The target is a cytochrome b5 heme-binding domain-containing protein from Aspergillus.

Target sequence: MASSVPVYSRQDVSRHNTAKDLWIVIDKEVYDVTQFQAEHPGGEKILRKVAGKDATDKFLEYHGASILSRYRERSQVGVLKEETKPQEPKKGFLSRFFRS

Starting minibinder: SAEEELREKLEDIYLNAWLGWFFAMRFGRENFDPRKYAEYKRRLSELFWRIYRAMESMDLEGAKELMRELSELMEEILRDA

Modelled complex:
């Protein structure tokens, strides 16, 4: 059956913008990159440009959309909330996490 | 200044290299047997470090070429999966 993943608003994502808690958005998918940033020199500093923000345009500058589609199926922690009416089942469950 | 603009471009390239590396490493860990993953991991990591070195050297053309190589490796990984 269709899988259920957390849905986050842009405000939710924007709060994850520190070296100890760092999220990014690429093509409406939310990624927790906290552990990976610490594995390479300069990762924390360079990721500040997109920390808690949408990095889609920067990603697509050097990577194709088909690459993004294939890689993202297995790597996301959640999806970015659309400002349109939601059509996903079980949105009520996710609303408990958006009470901040 | 021209030097500040060059640094900004190199930092953007390095950010993109980091993002590509991030996706490819996660994908490879989950989709390949250990021997093939180890080979891709080695190639990805070496390429990423070369891009970092090019950024440190302010070598824009070198960084761009290495970024093309990274993108080609990412495509290869997807085809091989």
């Amino acid at each position: 059956m269709a899988s259920s993943v957390p849905v986050y608003s842009r405000q939710d994502v924007s709060r994850h913008n520190t070296a100890k808690d760092l999220w990014i958005v690429i093509d409406k998918e939310v990624y927790d990159v906290t552990q990976f940033q610490a594995e390479h020199p300069g990762g924390e500093k360079i990721l500040r440009k997109v920390a808690g923000k949408d990095a889609t345009d920067k990603f697509l500058e050097y990577h194709g959309a088909s690459i993004l589609s294939r890689y993202r199926e297995r790597s996301q922690v959640g999806v970015l909330k659309e400002e349109t009416k939601p059509q996903e089942p079980k949105k009520g469950f996710l609303s408990r996490f958006f009470r901040s | 200044s021209a030097e500040e603009e060059l640094r900004e471009k190199l930092e953007d390239i390095y950010l993109n290299a980091w993002l590509g590396w991030f996706f490819a490493m996660r994908f490879g860990r989950e989709n390949f047997d250990p021997r093939k993953y180890a080979e891709y991991k080695r190639r990805l990591s070496e390429l990423f470090w070369r891009i970092y070195r090019a950024m440190e050297s302010m070598d824009l053309e070198g960084a761009k070429e290495l970024m093309r190589e990274l993108s080609e490796l990412m495509e290869e990984i997807l085809r091989d999966a």

All structures and binding changes here are computed predictions, not laboratory measurements.

## Round 1

What happens when the binder takes N16V and W18I in helix 1 and M74Y in helix 3?

Prediction: The calculation shows no preference, so the starting design stays. V16 trades asparagine's hydrogen bonds for packing on target K58, F59, Y62 and H63. I18 keeps target F36 and L47, exchanging V33 and Q37 for I46, while Y74 moves from target Y71 to H63 and I67. Gains and losses may cancel.

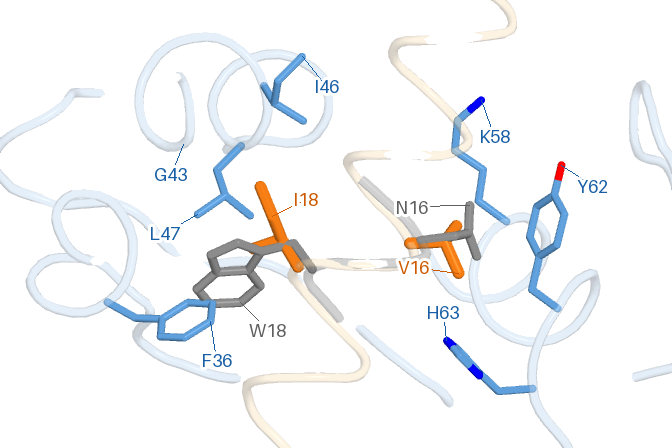
Binder W18I and N16V near target F36, L47 and Y62, with old side chains gray, new ones orange and target residues blue. The close-ups each come from a single predicted structure, whose polar contacts are dashed; the text follows the consensus of the predictions, so the two can differ.

## Round 2

How do L15P, F22Y and N31G, all in binder helix 1, fare together?

Prediction: They make a far poorer predicted binder, with no reliable placement on the target, and are dropped. Originally, L15 rests on target I46, L47, V50 and K58, F22 on Y31, V33 and F36, and N31 hydrogen-bonds to R74. Proline could disrupt the helix, but no single mutation can be blamed.

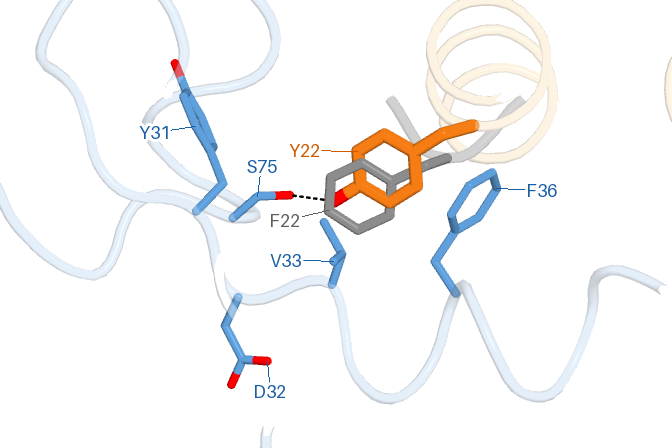
Binder F22Y beside target Y31, V33 and F36.

## Round 3

What does S71D do in binder helix 3?

Prediction: The complex is about as stable as before, and serine stays. Serine only grazes target Y62, H63 and I67, whereas aspartate hydrogen-bonds to H63 and packs against I67. The new bond may merely repay the cost of taking a charge out of water.

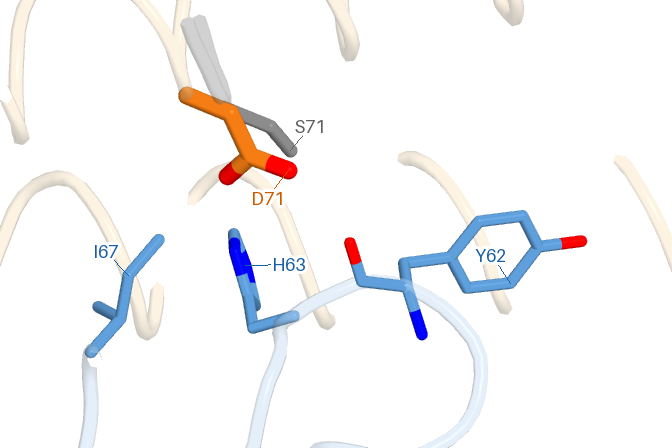
Binder S71D with target Y62, H63 and I67.

## Round 4

Does K9R, early in binder helix 1, make a difference?

Prediction: The calculation is essentially indifferent, and lysine stays. Both side chains are positive, and neither makes lasting contact with the target.

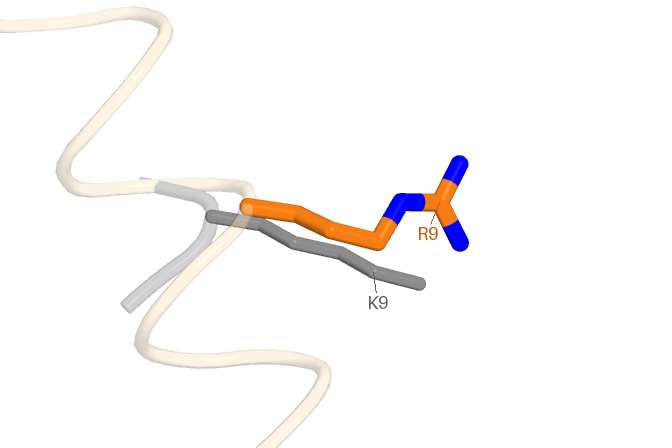
Binder K9R, with no target residue close enough to draw.

## Round 5

What follows from A24R in binder helix 1?

Prediction: It is predicted to destabilize the complex and is discarded. Alanine sits against target Y71, while the arginine variant cannot be placed with confidence. A long, charged side chain probably fits badly where a methyl group meets the ring.

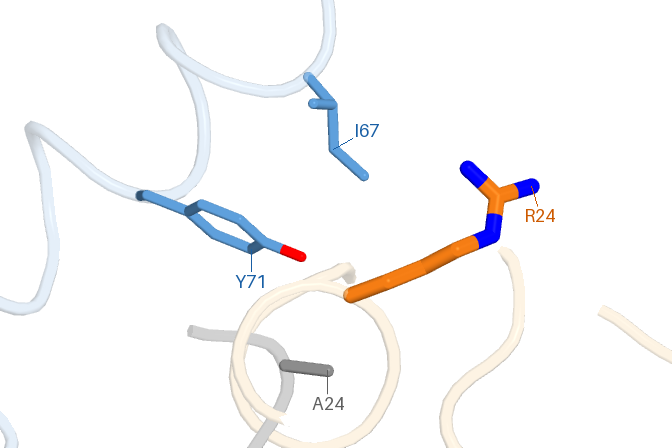
Binder A24R near target I67 and Y71.

## Round 6

How does F22I in binder helix 1 compare?

Prediction: It is a better predicted binder and becomes the best design so far. Isoleucine retains phenylalanine's contacts with target Y31, V33 and F36 and adds L47. A compact, branched side chain seems to suit this hydrophobic patch, though neighboring contacts shift too: binder W18, for example, leaves target V33 and gains H40.

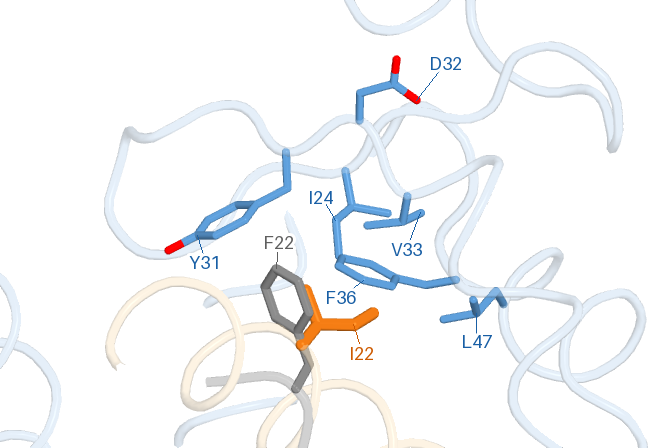
Binder F22I among target Y31, V33, F36 and L47.

## Round 7

What about E11D, L15G and L19M together in binder helix 1?

Prediction: The calculation strongly disfavors them and finds no dependable binding arrangement, so none is kept. Before the change, E11 forms a salt bridge with target K49, L15 covers I46, K49, V50 and K58, and L19 meets I26, A55, K58 and F59. Glycine removes a hydrophobic side chain and tends to loosen helices, making it a plausible but unproven cause.

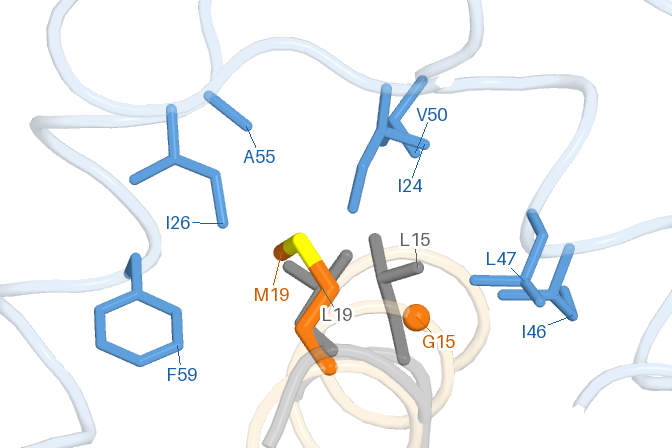
Binder L19M and L15G near target I26, I46, V50 and F59.

## Round 8

How does the complex respond to N16M in binder helix 1?

Prediction: A large destabilization is predicted, and the mutation is dropped. Methionine keeps the packing on target K58 and Y62 and the backbone hydrogen bond to H63, and adds F59. However, binder L15 loses target K49 and K58 while gaining L47. The long side chain may nudge the helix, though these contacts hardly explain so large a loss.

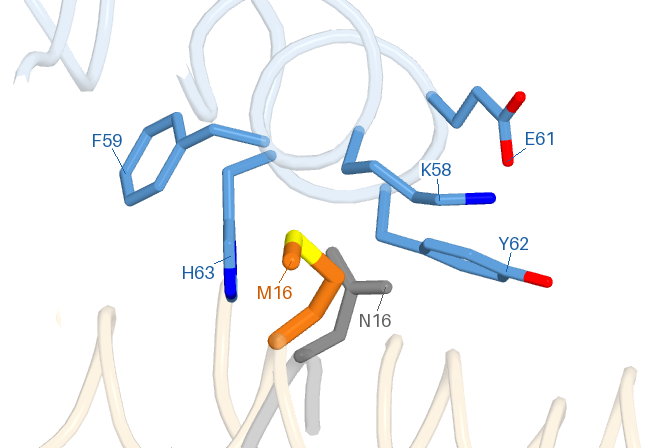
Binder N16M with target K58, F59, Y62 and H63.

## Round 9

What is the effect of L15W alone in binder helix 1?

Prediction: This is a much poorer predicted binder and is set aside. Leucine fits among target I46, K49, V50 and K58, but with tryptophan the model settles on no trustworthy complex. The ring is probably too bulky. Together with the proline and glycine variants, which carry other mutations, this suggests a site that needs roughly leucine's size and shape.

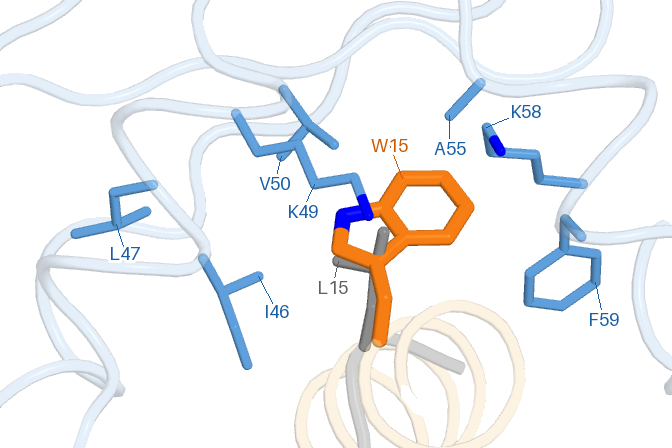
Binder L15W near target I46, K49, V50 and K58.

## Round 10

Where does F23P in binder helix 1 lead?

Prediction: Predicted binding is about level, and phenylalanine stays. Its ring lies against target F59, I67, L68 and Y71, whereas proline touches I26 and Y31. Proline usually strains a helix, and the contacts do not explain why it is tolerated here.

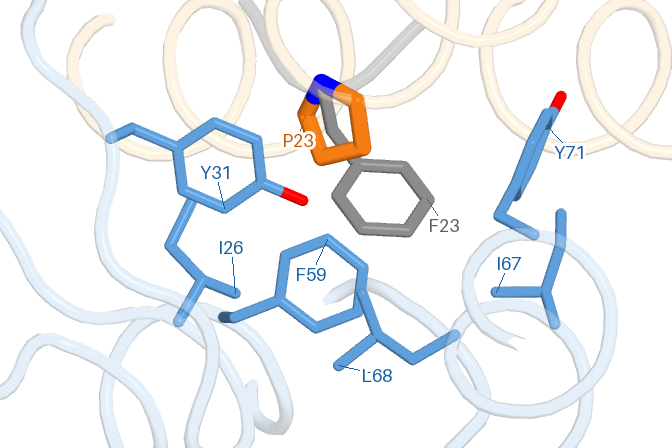
Binder F23P with target I26, Y31, F59 and Y71.

## Round 11

What comes of M67I in binder helix 3?

Prediction: The calculation favors it, and it joins F22I in the best design so far. Methionine touches target Y62, while isoleucine touches both Y62 and H63. The stiffer, branched side chain may sit more snugly against the two rings.

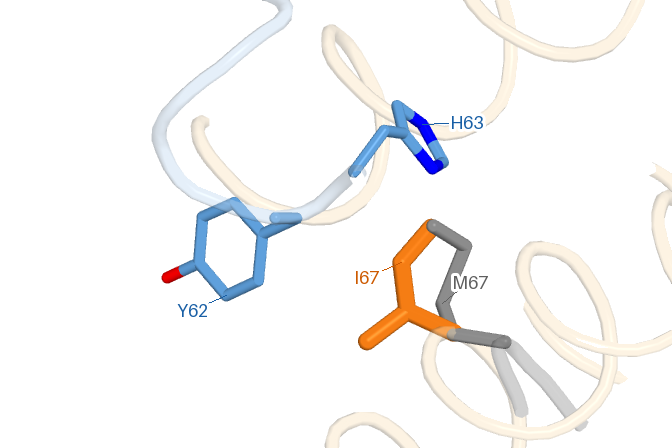
Binder M67I beside target Y62 and H63.

## Round 12

How do D12N and N16A in binder helix 1 fare with E72R in helix 3?

Prediction: Together they are predicted to stabilize the complex, and all are carried forward. N12 gives up aspartate's salt bridge with target K58 but also avoids its repulsion with E61. A16 preserves the packing on target Y62 and the backbone hydrogen bond to H63, using a small, helix-friendly side chain. Binder position 72 has no steady target contact either way. Charge relief and a closer fit are both plausible, but their shares cannot be separated.

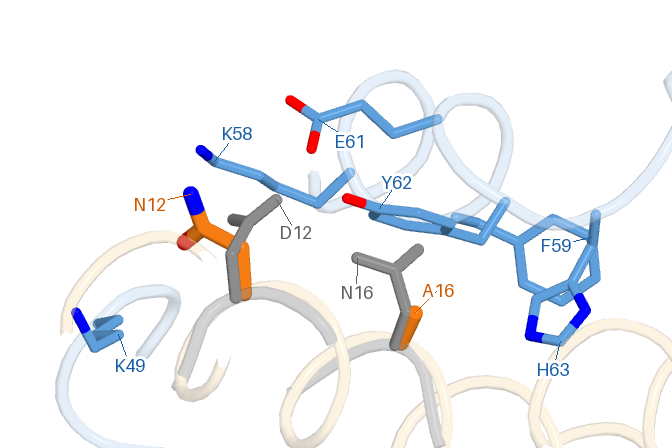
Binder N16A and D12N near target K58, E61, Y62 and H63.

## Round 13

What does L70E change in binder helix 3?

Prediction: It is heavily disfavored by the calculation, so leucine remains. Leucine only brushes target H63, while glutamate packs against it and forms a hydrogen bond. That bond may not pay for burying a charge, or the binder's helices may need leucine to pack together.

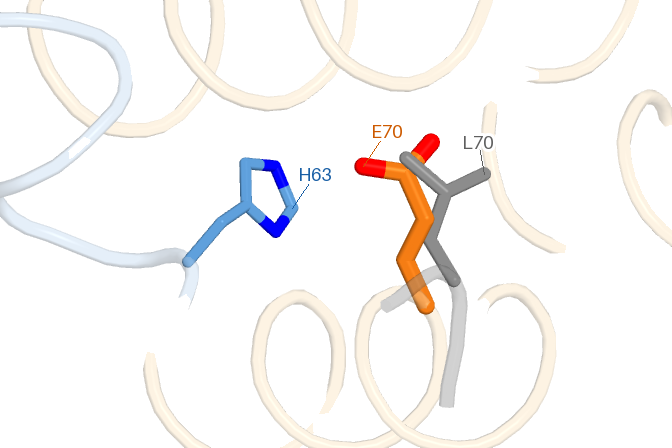
Binder L70E next to target H63.

## Round 14

How does F48L in binder helix 2 turn out?

Prediction: The result is a better predicted binder, now the best design so far. Both side chains pack against target H40. Meanwhile, binder W21 regains target F36 and loses a hydrogen bond to E39, and binder I22 leaves F36. The smaller leucine may let its neighbors settle, but the contacts give no clear cause.

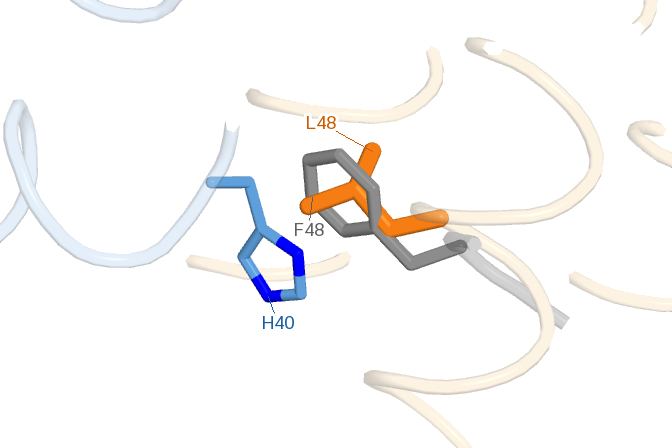
Binder F48L beside target H40.

## Round 15

What happens with W18M in binder helix 1?

Prediction: It is predicted to destabilize the complex severely and is discarded. Tryptophan spans target F36, Q37, H40, G43, I46 and L47, while methionine reaches only G43 and L47. Lost coverage is the likely cause. The isoleucine tolerated in round 1 still reaches target F36 and I46, though alongside other mutations, so a ring may not be essential.

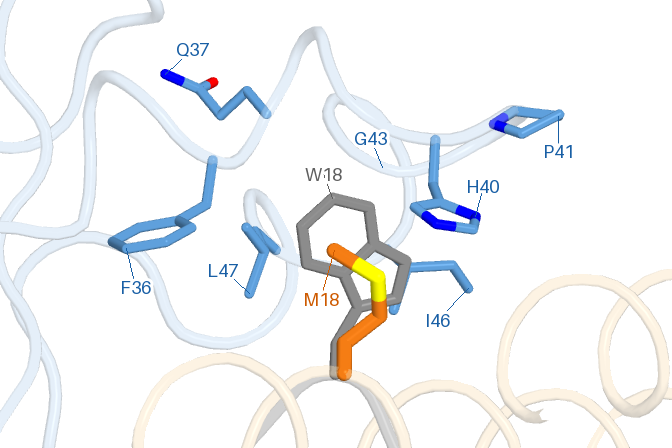
Binder W18M among target F36, H40, G43, I46 and L47.

## Round 16

What is the result of E11L in binder helix 1?

Prediction: It is neither favored nor disfavored, and glutamate stays. Leucine keeps the contact with target I46 but loses salt bridges to K45 and K49. Those bridges may be worth little in water, or new packing elsewhere, such as binder I22 on target F36, may compensate.

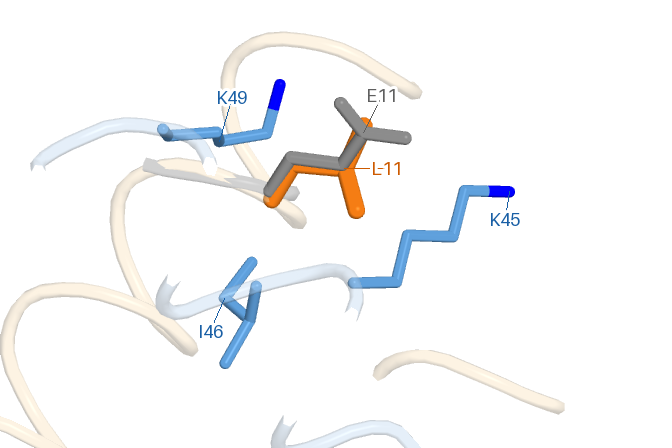
Binder E11L with target K45, I46 and K49.

## The resulting design

The best design overall comes from round 14 and carries D12N, N16A, F22I, F48L, M67I and E72R. It is a far better predicted binder than the starting design, with a confidently modelled interface.

Final sequence: SAEEELREKLENIYLAAWLGWIFAMRFGRENFDPRKYAEYKRRLSELLWRIYRAMESMDLEGAKELIRELSRLMEEILRDA

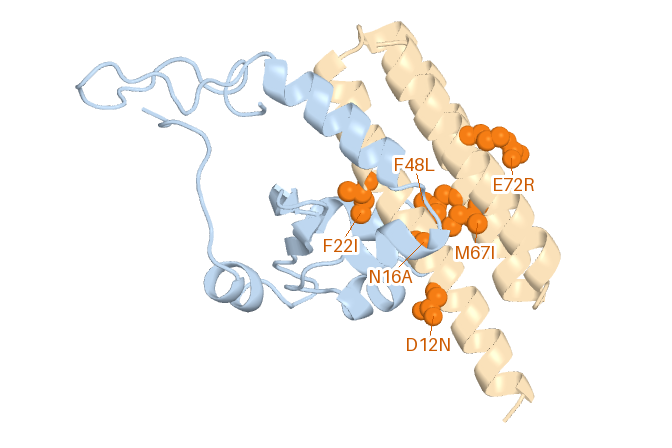
The whole final complex, with the target pale blue, the binder pale orange and side chains that differ from the start as orange spheres.

## What this target wants

The predictions favor a hydrophobic face on binder helix 1. Its clearest requirements are leucine at 15, against target I46 and V50, and broad coverage at 18, where tryptophan reaches from target F36 to L47. Binder L19 and F23 cover target F59, although position 23 tolerates change.

Compact nonpolar side chains are favored around this core: isoleucine at binder 22 against target Y31, V33 and L47, leucine at 48 against target H40, and isoleucine at 67 against target Y62 and H63. Alanine at binder 16 and neutral asparagine at 12 are supported only as a set with R72.

The predictions argue against tryptophan at binder 15, and probably proline or glycine there, against methionine at 16 or 18, and against arginine at 24 or glutamate at 70. Added hydrogen bonds to target H63 bring no predicted gain, and the salt bridges of binder E11 appear dispensable. Well-fitted hydrophobic packing seems to matter more here than extra polar contacts.